# Side-chain replacements in a minibinder against S-adenosylhomocysteine hydrolase

The target is bacterial S-adenosylhomocysteine hydrolase.

Target sequence: MTINRRVQTRVKRSKGSVFLRSDFKDIADYDQVGRALRELVREGLLIKIGYGLYARARINRITGNVMADNPSGPDGVVIEAMEKLGVEYQLDDLSRMNLSGDITQIPAKVKIIPKSTRFTRKIAIGTQFVNAV

Starting binder sequence: SLEEFLKRQRRYARAQPDPEVRKLMLEVLDAVEKGDEKKIPKLFDKIVKIIGSGRFQHQVLYYLN

Predicted complex (target, then binder):
Amino acid sequence: MTINRRVQTRVKRSKGSVFLRSDFKDIADYDQVGRALRELVREGLLIKIGYGLYARARINRITGNVMADNPSGPDGVVIEAMEKLGVEYQLDDLSRMNLSGDITQIPAKVKIIPKSTRFTRKIAIGTQFVNAV
Amino acid sequence: SLEEFLKRQRRYARAQPDPEVRKLMLEVLDAVEKGDEKKIPKLFDKIVKIIGSGRFQHQVLYYLN
């Protein structure tokens, strides 16, 4: 099984939707993993969301565009990324209540704020971001 | 289920303050119910012009895909 195929299989079978480049260091060296991840981005199977950070993606059959393979979209991707990096964050009240199932209203915009000013990594997908514009 | 999805999304759509956005979102959900998927991108374009892309469009596309 090729490096690309091994990386793709892990992405497809993972319960989570966010991946670090380092998640694949058992498959191949740094440069080979990097090439495989870039190829999956070109194919629409991943979205690069930051340095060494990728989100599982799929091509949407209705629009033909690449979309996050996460039920909460860009918001869910960024939250999952923050949790995977071990970074504490705050949500606004409506977002917190929606994610916990306390309400069914979907806020127009979810705010995701790192608790520490020491966290400077840039994460962006769609209109959602941390430390980026 | 389709019924549960539509119930939740219609409640969201009816809560939108802009009357045109409410109308357009309900039209999207009617198209989902009827299986008229070709209307959906056109309706999304109209919604995007008013309030931009957001969770509603993603939730609908994710459900259908």

All structures and effects on binding are computed from a model of the interface rather than measured.

## Helix 4 and its neighboring helices

The first variant carries Arg55→Pro and Leu64→Arg in binder helix 4. Arg55 forms a salt bridge with target Asp75 and rests on target Ile106, while Leu64 lies against target Ile62 and hydrogen-bonds through its backbone to target Arg61. Predicted affinity falls sharply, and the model cannot place the binder reliably. Proline may distort the helix, and the new arginine may be repelled by target Arg61.

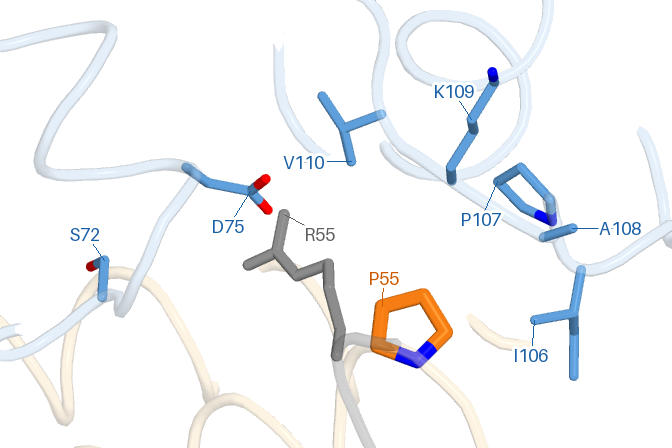
Arg55→Pro near target Asp75 and Ile106, with the old side chain in gray, the new one in orange and target residues in blue. In every panel, a dashed line is a polar contact in that particular model; the description keeps to bonds found in a majority of the models.

Glu37→Asp and Leu61→Lys are next tried on the starting design, which is still the current lead. Glu37, in helix 3, pairs with target Arg61 and touches target Ile62; Leu61 sits against target Asn60, Ile62, Thr63 and Met67. The variant is a much poorer predicted binder, with no dependable placement. Aspartate may be too short for the salt bridge, and lysine brings charge to a partly nonpolar patch.

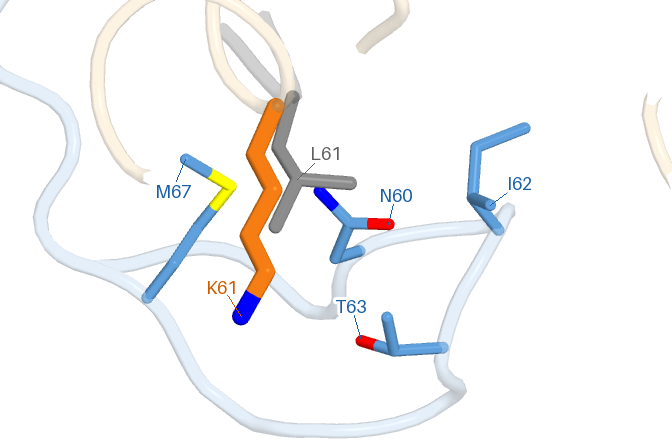
Leu61→Lys, overlaid on the earlier pose, beside target Asn60, Ile62, Thr63 and Met67.

Leu61→Val alters the same patch, together with Tyr12→Trp in helix 1, where tyrosine contacts target Gln105 and Ile106. Predicted affinity is far lower and the binding geometry is uncertain. Valine's short reach and weak helix preference could be responsible, as could tryptophan's bulk.

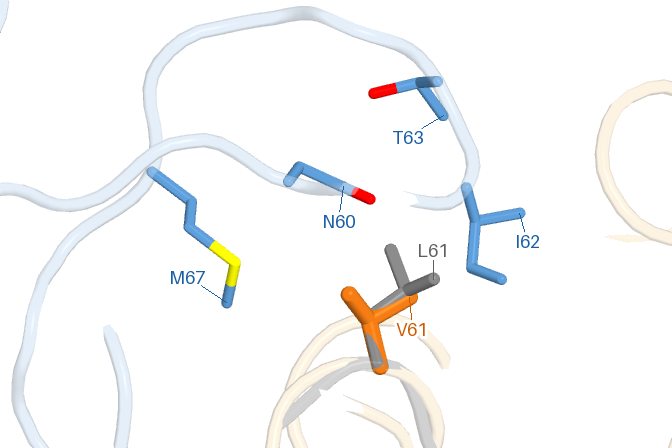
Leu61→Val with target Asn60, Ile62, Thr63 and Met67.

Glu37→Met and Arg55→Leu put nonpolar side chains in place of the charged partners of target Arg61 and Asp75. The pair is computed to be unfavorable, and no clear pose emerges. Neither new residue can form a salt bridge, which plausibly leaves those target charges less well compensated.

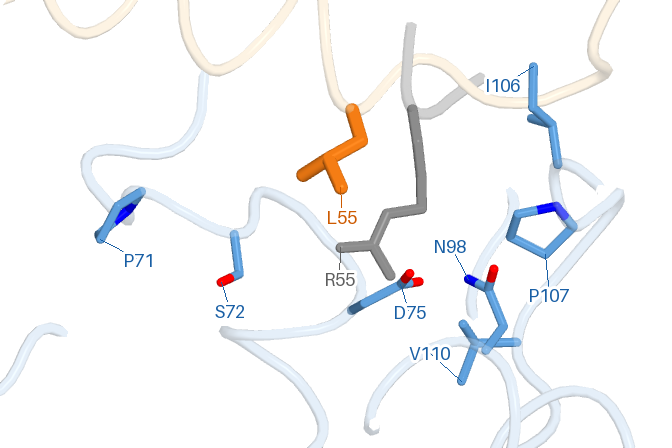
Arg55→Leu near target Asp75, Asn98 and Ile106.

The next variant combines Ala15→Tyr and Tyr62→Leu. Ala15 only grazes target Gln105, whereas Tyr62 lies across target Arg58, Met67, Asp69, Asn70 and Pro71. Predicted affinity falls, and the complex is poorly defined. Leucine probably covers this surface less well than a flat ring, although crowding at binder position 15 is also possible.

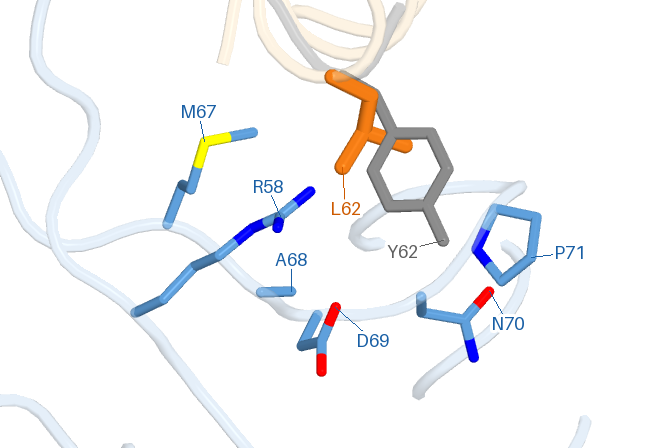
Tyr62→Leu with target Arg58 and the stretch from Met67 to Pro71.

Arg55→Gln removes the charge facing target Asp75, and Gln59→Asn shortens a side chain that hydrogen-bonds to the backbone of target Pro71. Predicted affinity is essentially unchanged, and the pair is not kept. Gln55 hydrogen-bonds to the backbone of target Ser72 and Asp75, while Asn59 only brushes Pro71. These bonds and added packing elsewhere may offset the losses, so the Asp75 salt bridge appears replaceable.

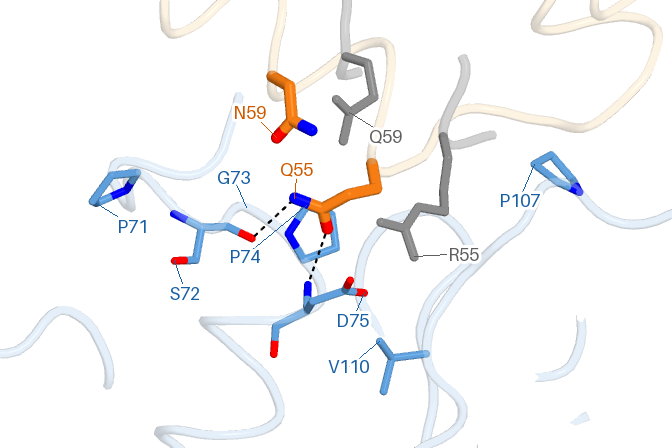
Arg55→Gln and Gln59→Asn along target Pro71 to Asp75.

Arg55→Lys keeps that positive charge and comes with His58→Pro. Binder His58 contacts target Met67, Ala68 and Gly73 and hydrogen-bonds to the target backbone at Asn70 and Gly73. Predicted affinity falls steeply, with no trustworthy pose. Proline is the likelier cause, since it removes the ring and interrupts the hydrogen bonding of the helix.

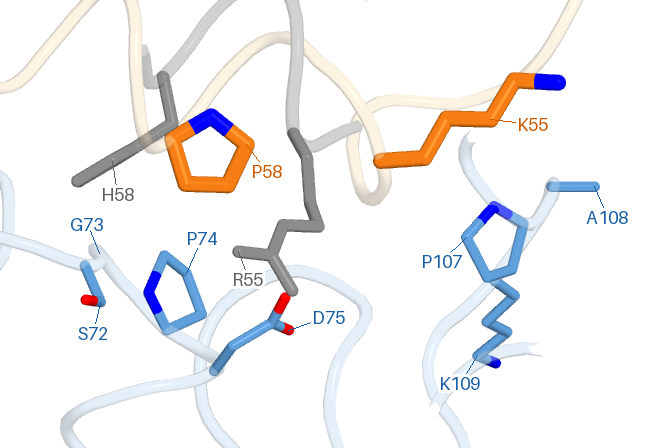
His58→Pro and Arg55→Lys near target Gly73, Pro74 and Asp75.

Arg55→Lys is then paired with Tyr62→Phe, which removes the hydroxyl from the ring lying on target Arg58 and Pro71. Predicted affinity holds about level, and the current lead stays. The pose shifts and Lys55 hydrogen-bonds to target Asn98, yet Phe62 keeps all of tyrosine's packing partners. The ring therefore seems to matter more than its hydroxyl.

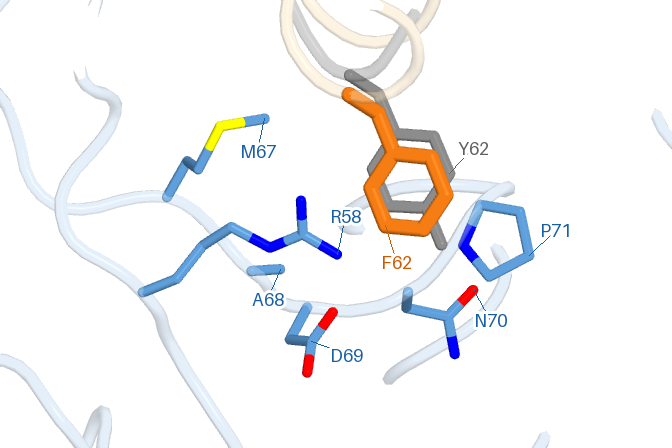
Tyr62→Phe with target Arg58, Met67 and Pro71.

Tyr62→Ser removes that ring altogether, while Glu37→Leu removes the charge paired with target Arg61. The combination is computed to be strongly unfavorable, and the binder's position is unresolved. Lost aromatic packing and the lost salt bridge may both contribute.

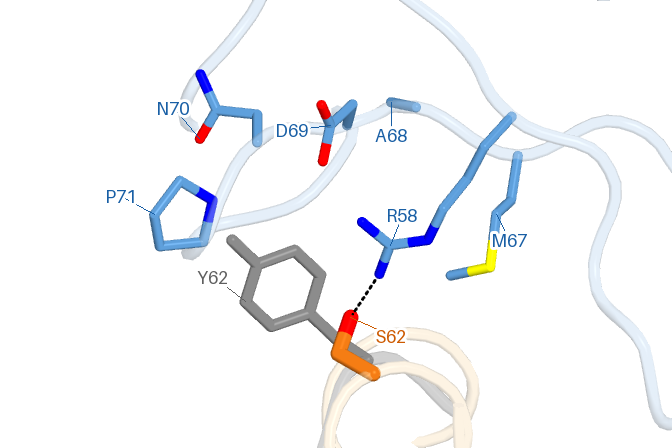
Tyr62→Ser with target Arg58, Met67 and Pro71.

Gln9→Ala changes a helix 1 residue with no persistent target contact, and Leu64→Glu changes one resting on target Ile62. Predicted affinity is lower, again without a reliable pose. A carboxylate probably suits the isoleucine poorly, even with target Arg61 nearby, though an effect of Ala9 cannot be excluded.

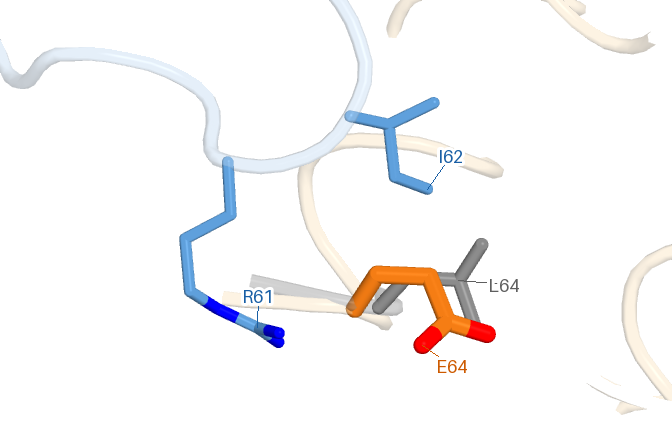
Leu64→Glu beside target Arg61 and Ile62.

## The loops and the interface rim

Ile51→Glu and Gly52→Ser lie in the binder loop before helix 4, where neither original residue consistently touches the target. Predicted affinity rises, and this variant becomes the current lead. Glu51 makes no lasting target contact, Ser52 skims target Thr127, and binder Ile40 now packs against target Ile62. These contacts do not clearly explain the gain; a more polar loop may help position the helices.

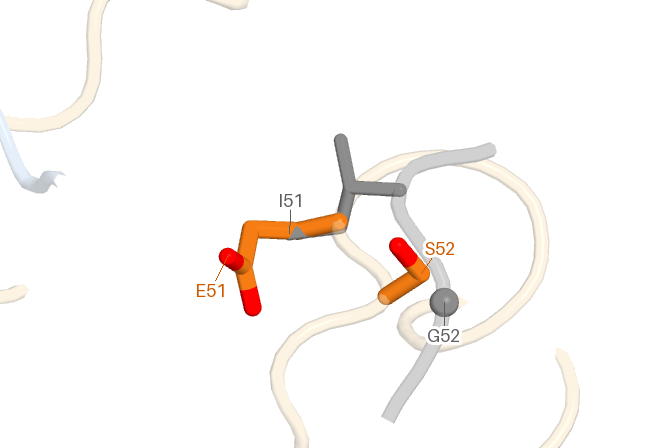
Ile51→Glu and Gly52→Ser, with no target residue close enough to be drawn.

With Glu51 and Ser52 carried forward, the next variant adds Pro17→Ser and Pro41→Ser. Pro17, in a loop, lightly touches target Ile106 and Pro107, and Pro41, in helix 3, rests on target Ile62. Predicted affinity is about the same, so neither is adopted. Ser17 has no regular target contact and Ser41 only grazes target Ile62 and Thr63, suggesting that the proline contacts contribute little.

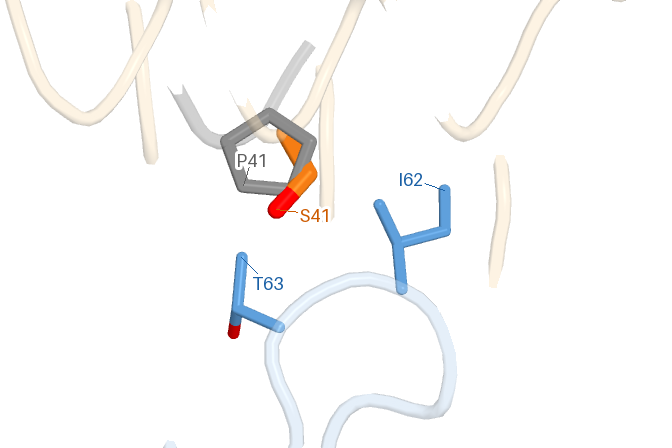
Pro41→Ser beside target Ile62 and Thr63.

Pro17→Val revisits that loop alongside Ser53→Leu, at a serine in marginal contact with target Thr127. The result is a poorer predicted binder. Val17 brushes target Gln105 and Leu53 finds no steady partner. Despite some new contacts elsewhere, binder Glu37 leaves target Ile62 and binder Gln59 loses its bond to target Pro71, so the loop replacements may act indirectly.

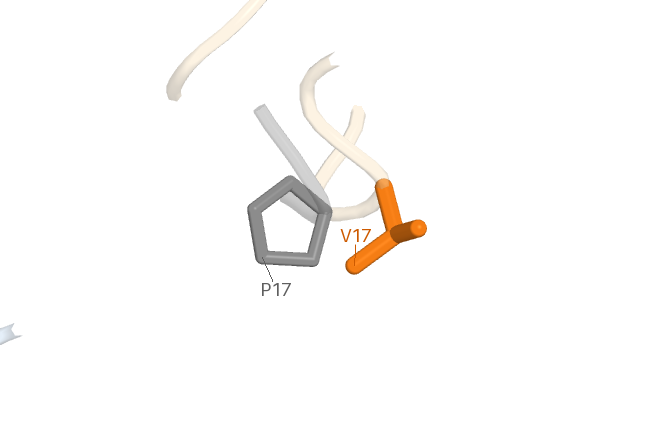
Pro17→Val, with the old binder overlaid on the new pose and no target residue near enough to be drawn.

## Helix faces along the target's loops

Tyr12→Met and Leu61→Gln follow. In the current lead, Tyr12 rests on target Pro107, and Leu61 still covers target Asn60, Ile62, Thr63 and Met67. Predicted affinity falls. Met12 contacts target Ile106, while Gln61 hydrogen-bonds to Asn60 and keeps Met67 but gives up Ile62 and Thr63. Binder His58 also loses target Met67, and the added polar bonding apparently does not repay the lost packing.

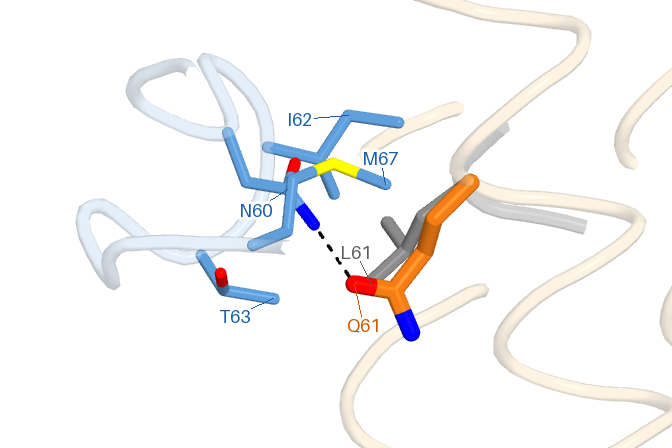
Leu61→Gln with target Asn60, Ile62, Thr63 and Met67.

Tyr12→Gly removes the side chain on target Pro107, and Phe44→Trp enlarges a helix 3 residue that just reaches target Thr63. Predicted affinity is much lower. Gly12 scarcely meets target Gln105, Trp44 has no stable target contact, and binder Ile40 and Gln59 lose their respective interactions with target Ile62 and Pro71. Glycine may loosen helix 1, and tryptophan may disturb packing between the helices.

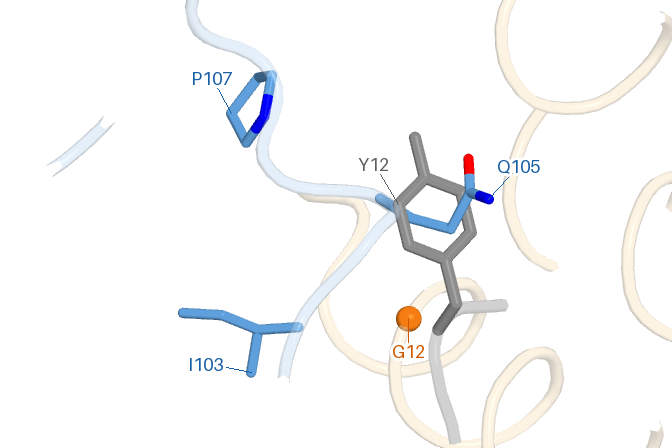
Tyr12→Gly near target Ile103, Gln105 and Pro107.

Phe44→Tyr adds a hydroxyl to the ring near target Thr63, while Gln59→Met replaces the amide bonded to the backbone of target Pro71. This pair is computed to be unfavorable. Tyr44 does not engage the target, Met59 only skims Pro71, and binder Ile40 leaves target Ile62. Because the earlier Asn59 variant tolerates losing the same hydrogen bond, that loss may be only part of the explanation.

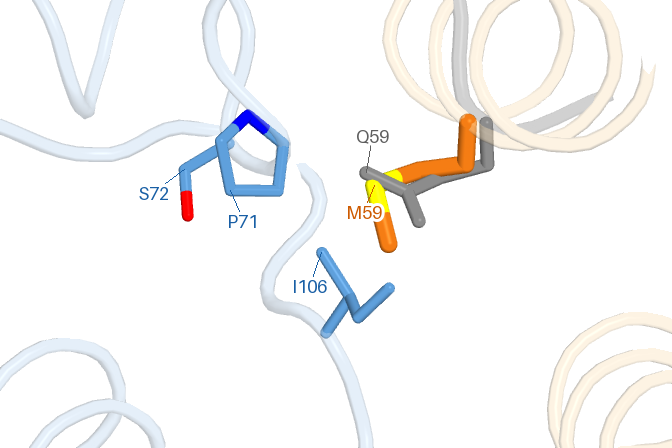
Gln59→Met near target Pro71, Ser72 and Ile106.

## Helix 4 and the C-terminus

Arg55→His and Tyr62→His are tried together. Arg55 here pairs with target Asp75 and hydrogen-bonds to the backbone of target Ala108, and Tyr62 retains its broad contact from target Arg58 to Pro71. Predicted affinity is lower than for the current lead. His55 barely reaches target Leu99; His62 hydrogen-bonds to target Arg58 but packs only against Pro71. The smaller, more polar ring probably covers this site less well than tyrosine or phenylalanine, and losing Arg55 may add to the cost.

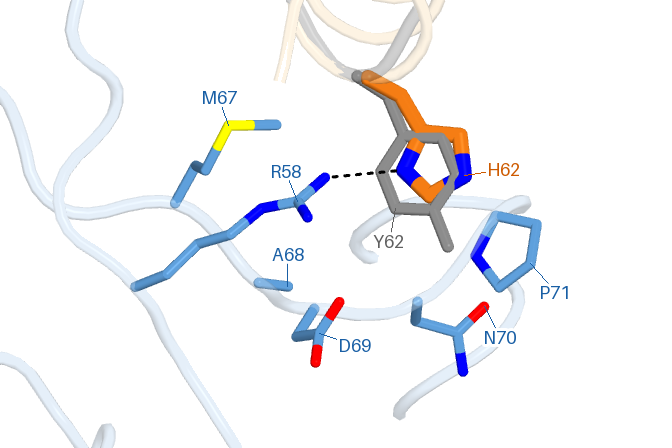
Tyr62→His with target Arg58, Met67 and Pro71.

His58→Phe replaces the ring that hydrogen-bonds to the target backbone at Asn70 and Gly73, and Leu61→Tyr replaces the leucine on target Asn60, Ile62, Thr63 and Met67. Predicted affinity rises sharply, making this variant the current lead. Phe58 gives up the hydrogen bonds but lies against target Met67, Ala68, Asn70, Gly73 and Pro74, while Tyr61 keeps leucine's partners. Binder Arg55 now packs against target Asn98, and binder Asn65 gains hydrogen bonds to target Arg58 and Asn60, although binder Ile40 leaves target Ile62. Larger rings plausibly fill the surface around Met67 better, but neither replacement can be credited alone.

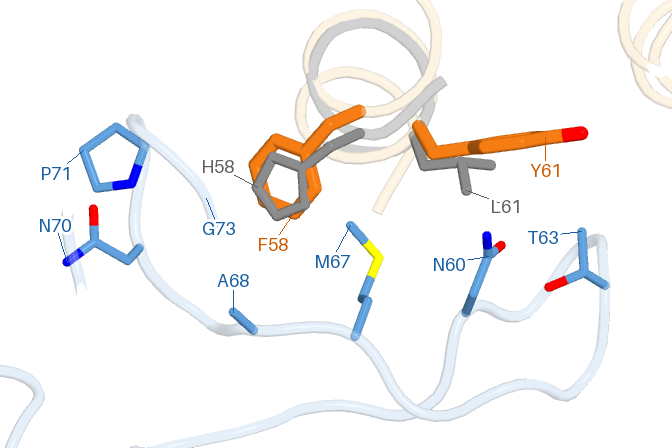
His58→Phe and Leu61→Tyr with target Asn60, Thr63, Met67, Ala68, Asn70 and Gly73.

Arg55→Lys and Asn65→Asp are made with both new rings in place. Arg55 hydrogen-bonds to the backbone of target Asn98, and the terminal Asn65 hydrogen-bonds with target Arg58, Asn60 and Arg61 while touching target Met67. The variant is a far poorer predicted binder and cannot be placed with confidence. Since Lys55 is tolerated in an earlier background, Asp65 is the likelier cause: its side chain cannot donate a hydrogen bond to the target backbone.

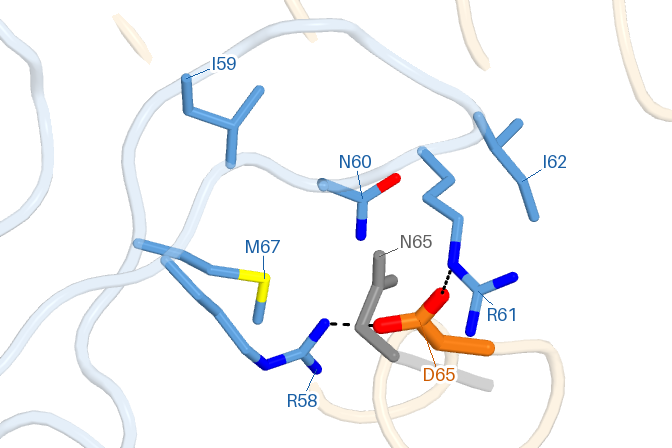
Asn65→Asp near target Arg58, Asn60, Arg61 and Met67.

## The interface as a whole

The best design carries Ile51→Glu, Gly52→Ser, His58→Phe and Leu61→Tyr. Its predicted affinity is far higher than that of the starting design, and its interface is modelled with confidence.

Final binder sequence: SLEEFLKRQRRYARAQPDPEVRKLMLEVLDAVEKGDEKKIPKLFDKIVKIESSGRFQFQVYYYLN

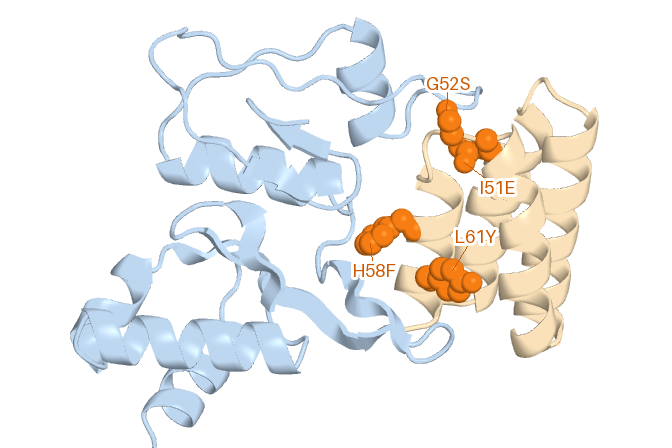
The final complex, with the target in pale blue, the binder in pale orange and side chains that differ from the start as orange spheres.

The predictions favor a helix that presents aromatic rings at binder positions 58, 61 and 62, all gathered around target Met67. Phe58 and Tyr61 together give the largest gain, and position 62 appears to accept tyrosine or phenylalanine. Beside them, the favored design keeps a nonpolar Leu64 on target Ile62, an acidic Glu37 opposite target Arg61, and amides at Gln59 and Asn65 that bond to the target backbone. Binder position 55 seems to suit long polar side chains (arginine, lysine or glutamine), and the polar Glu51 and Ser52 pair is favored in the preceding loop.

The predictions disfavor proline within helix 4, lysine, glutamine or valine at binder position 61, and leucine, serine or histidine at 62. They also weigh against charge at 64 or 65, replacing Glu37 or Tyr12, and enlarging Phe44. Each of these replacements is modelled alongside another, so the preferences of single positions remain inferences.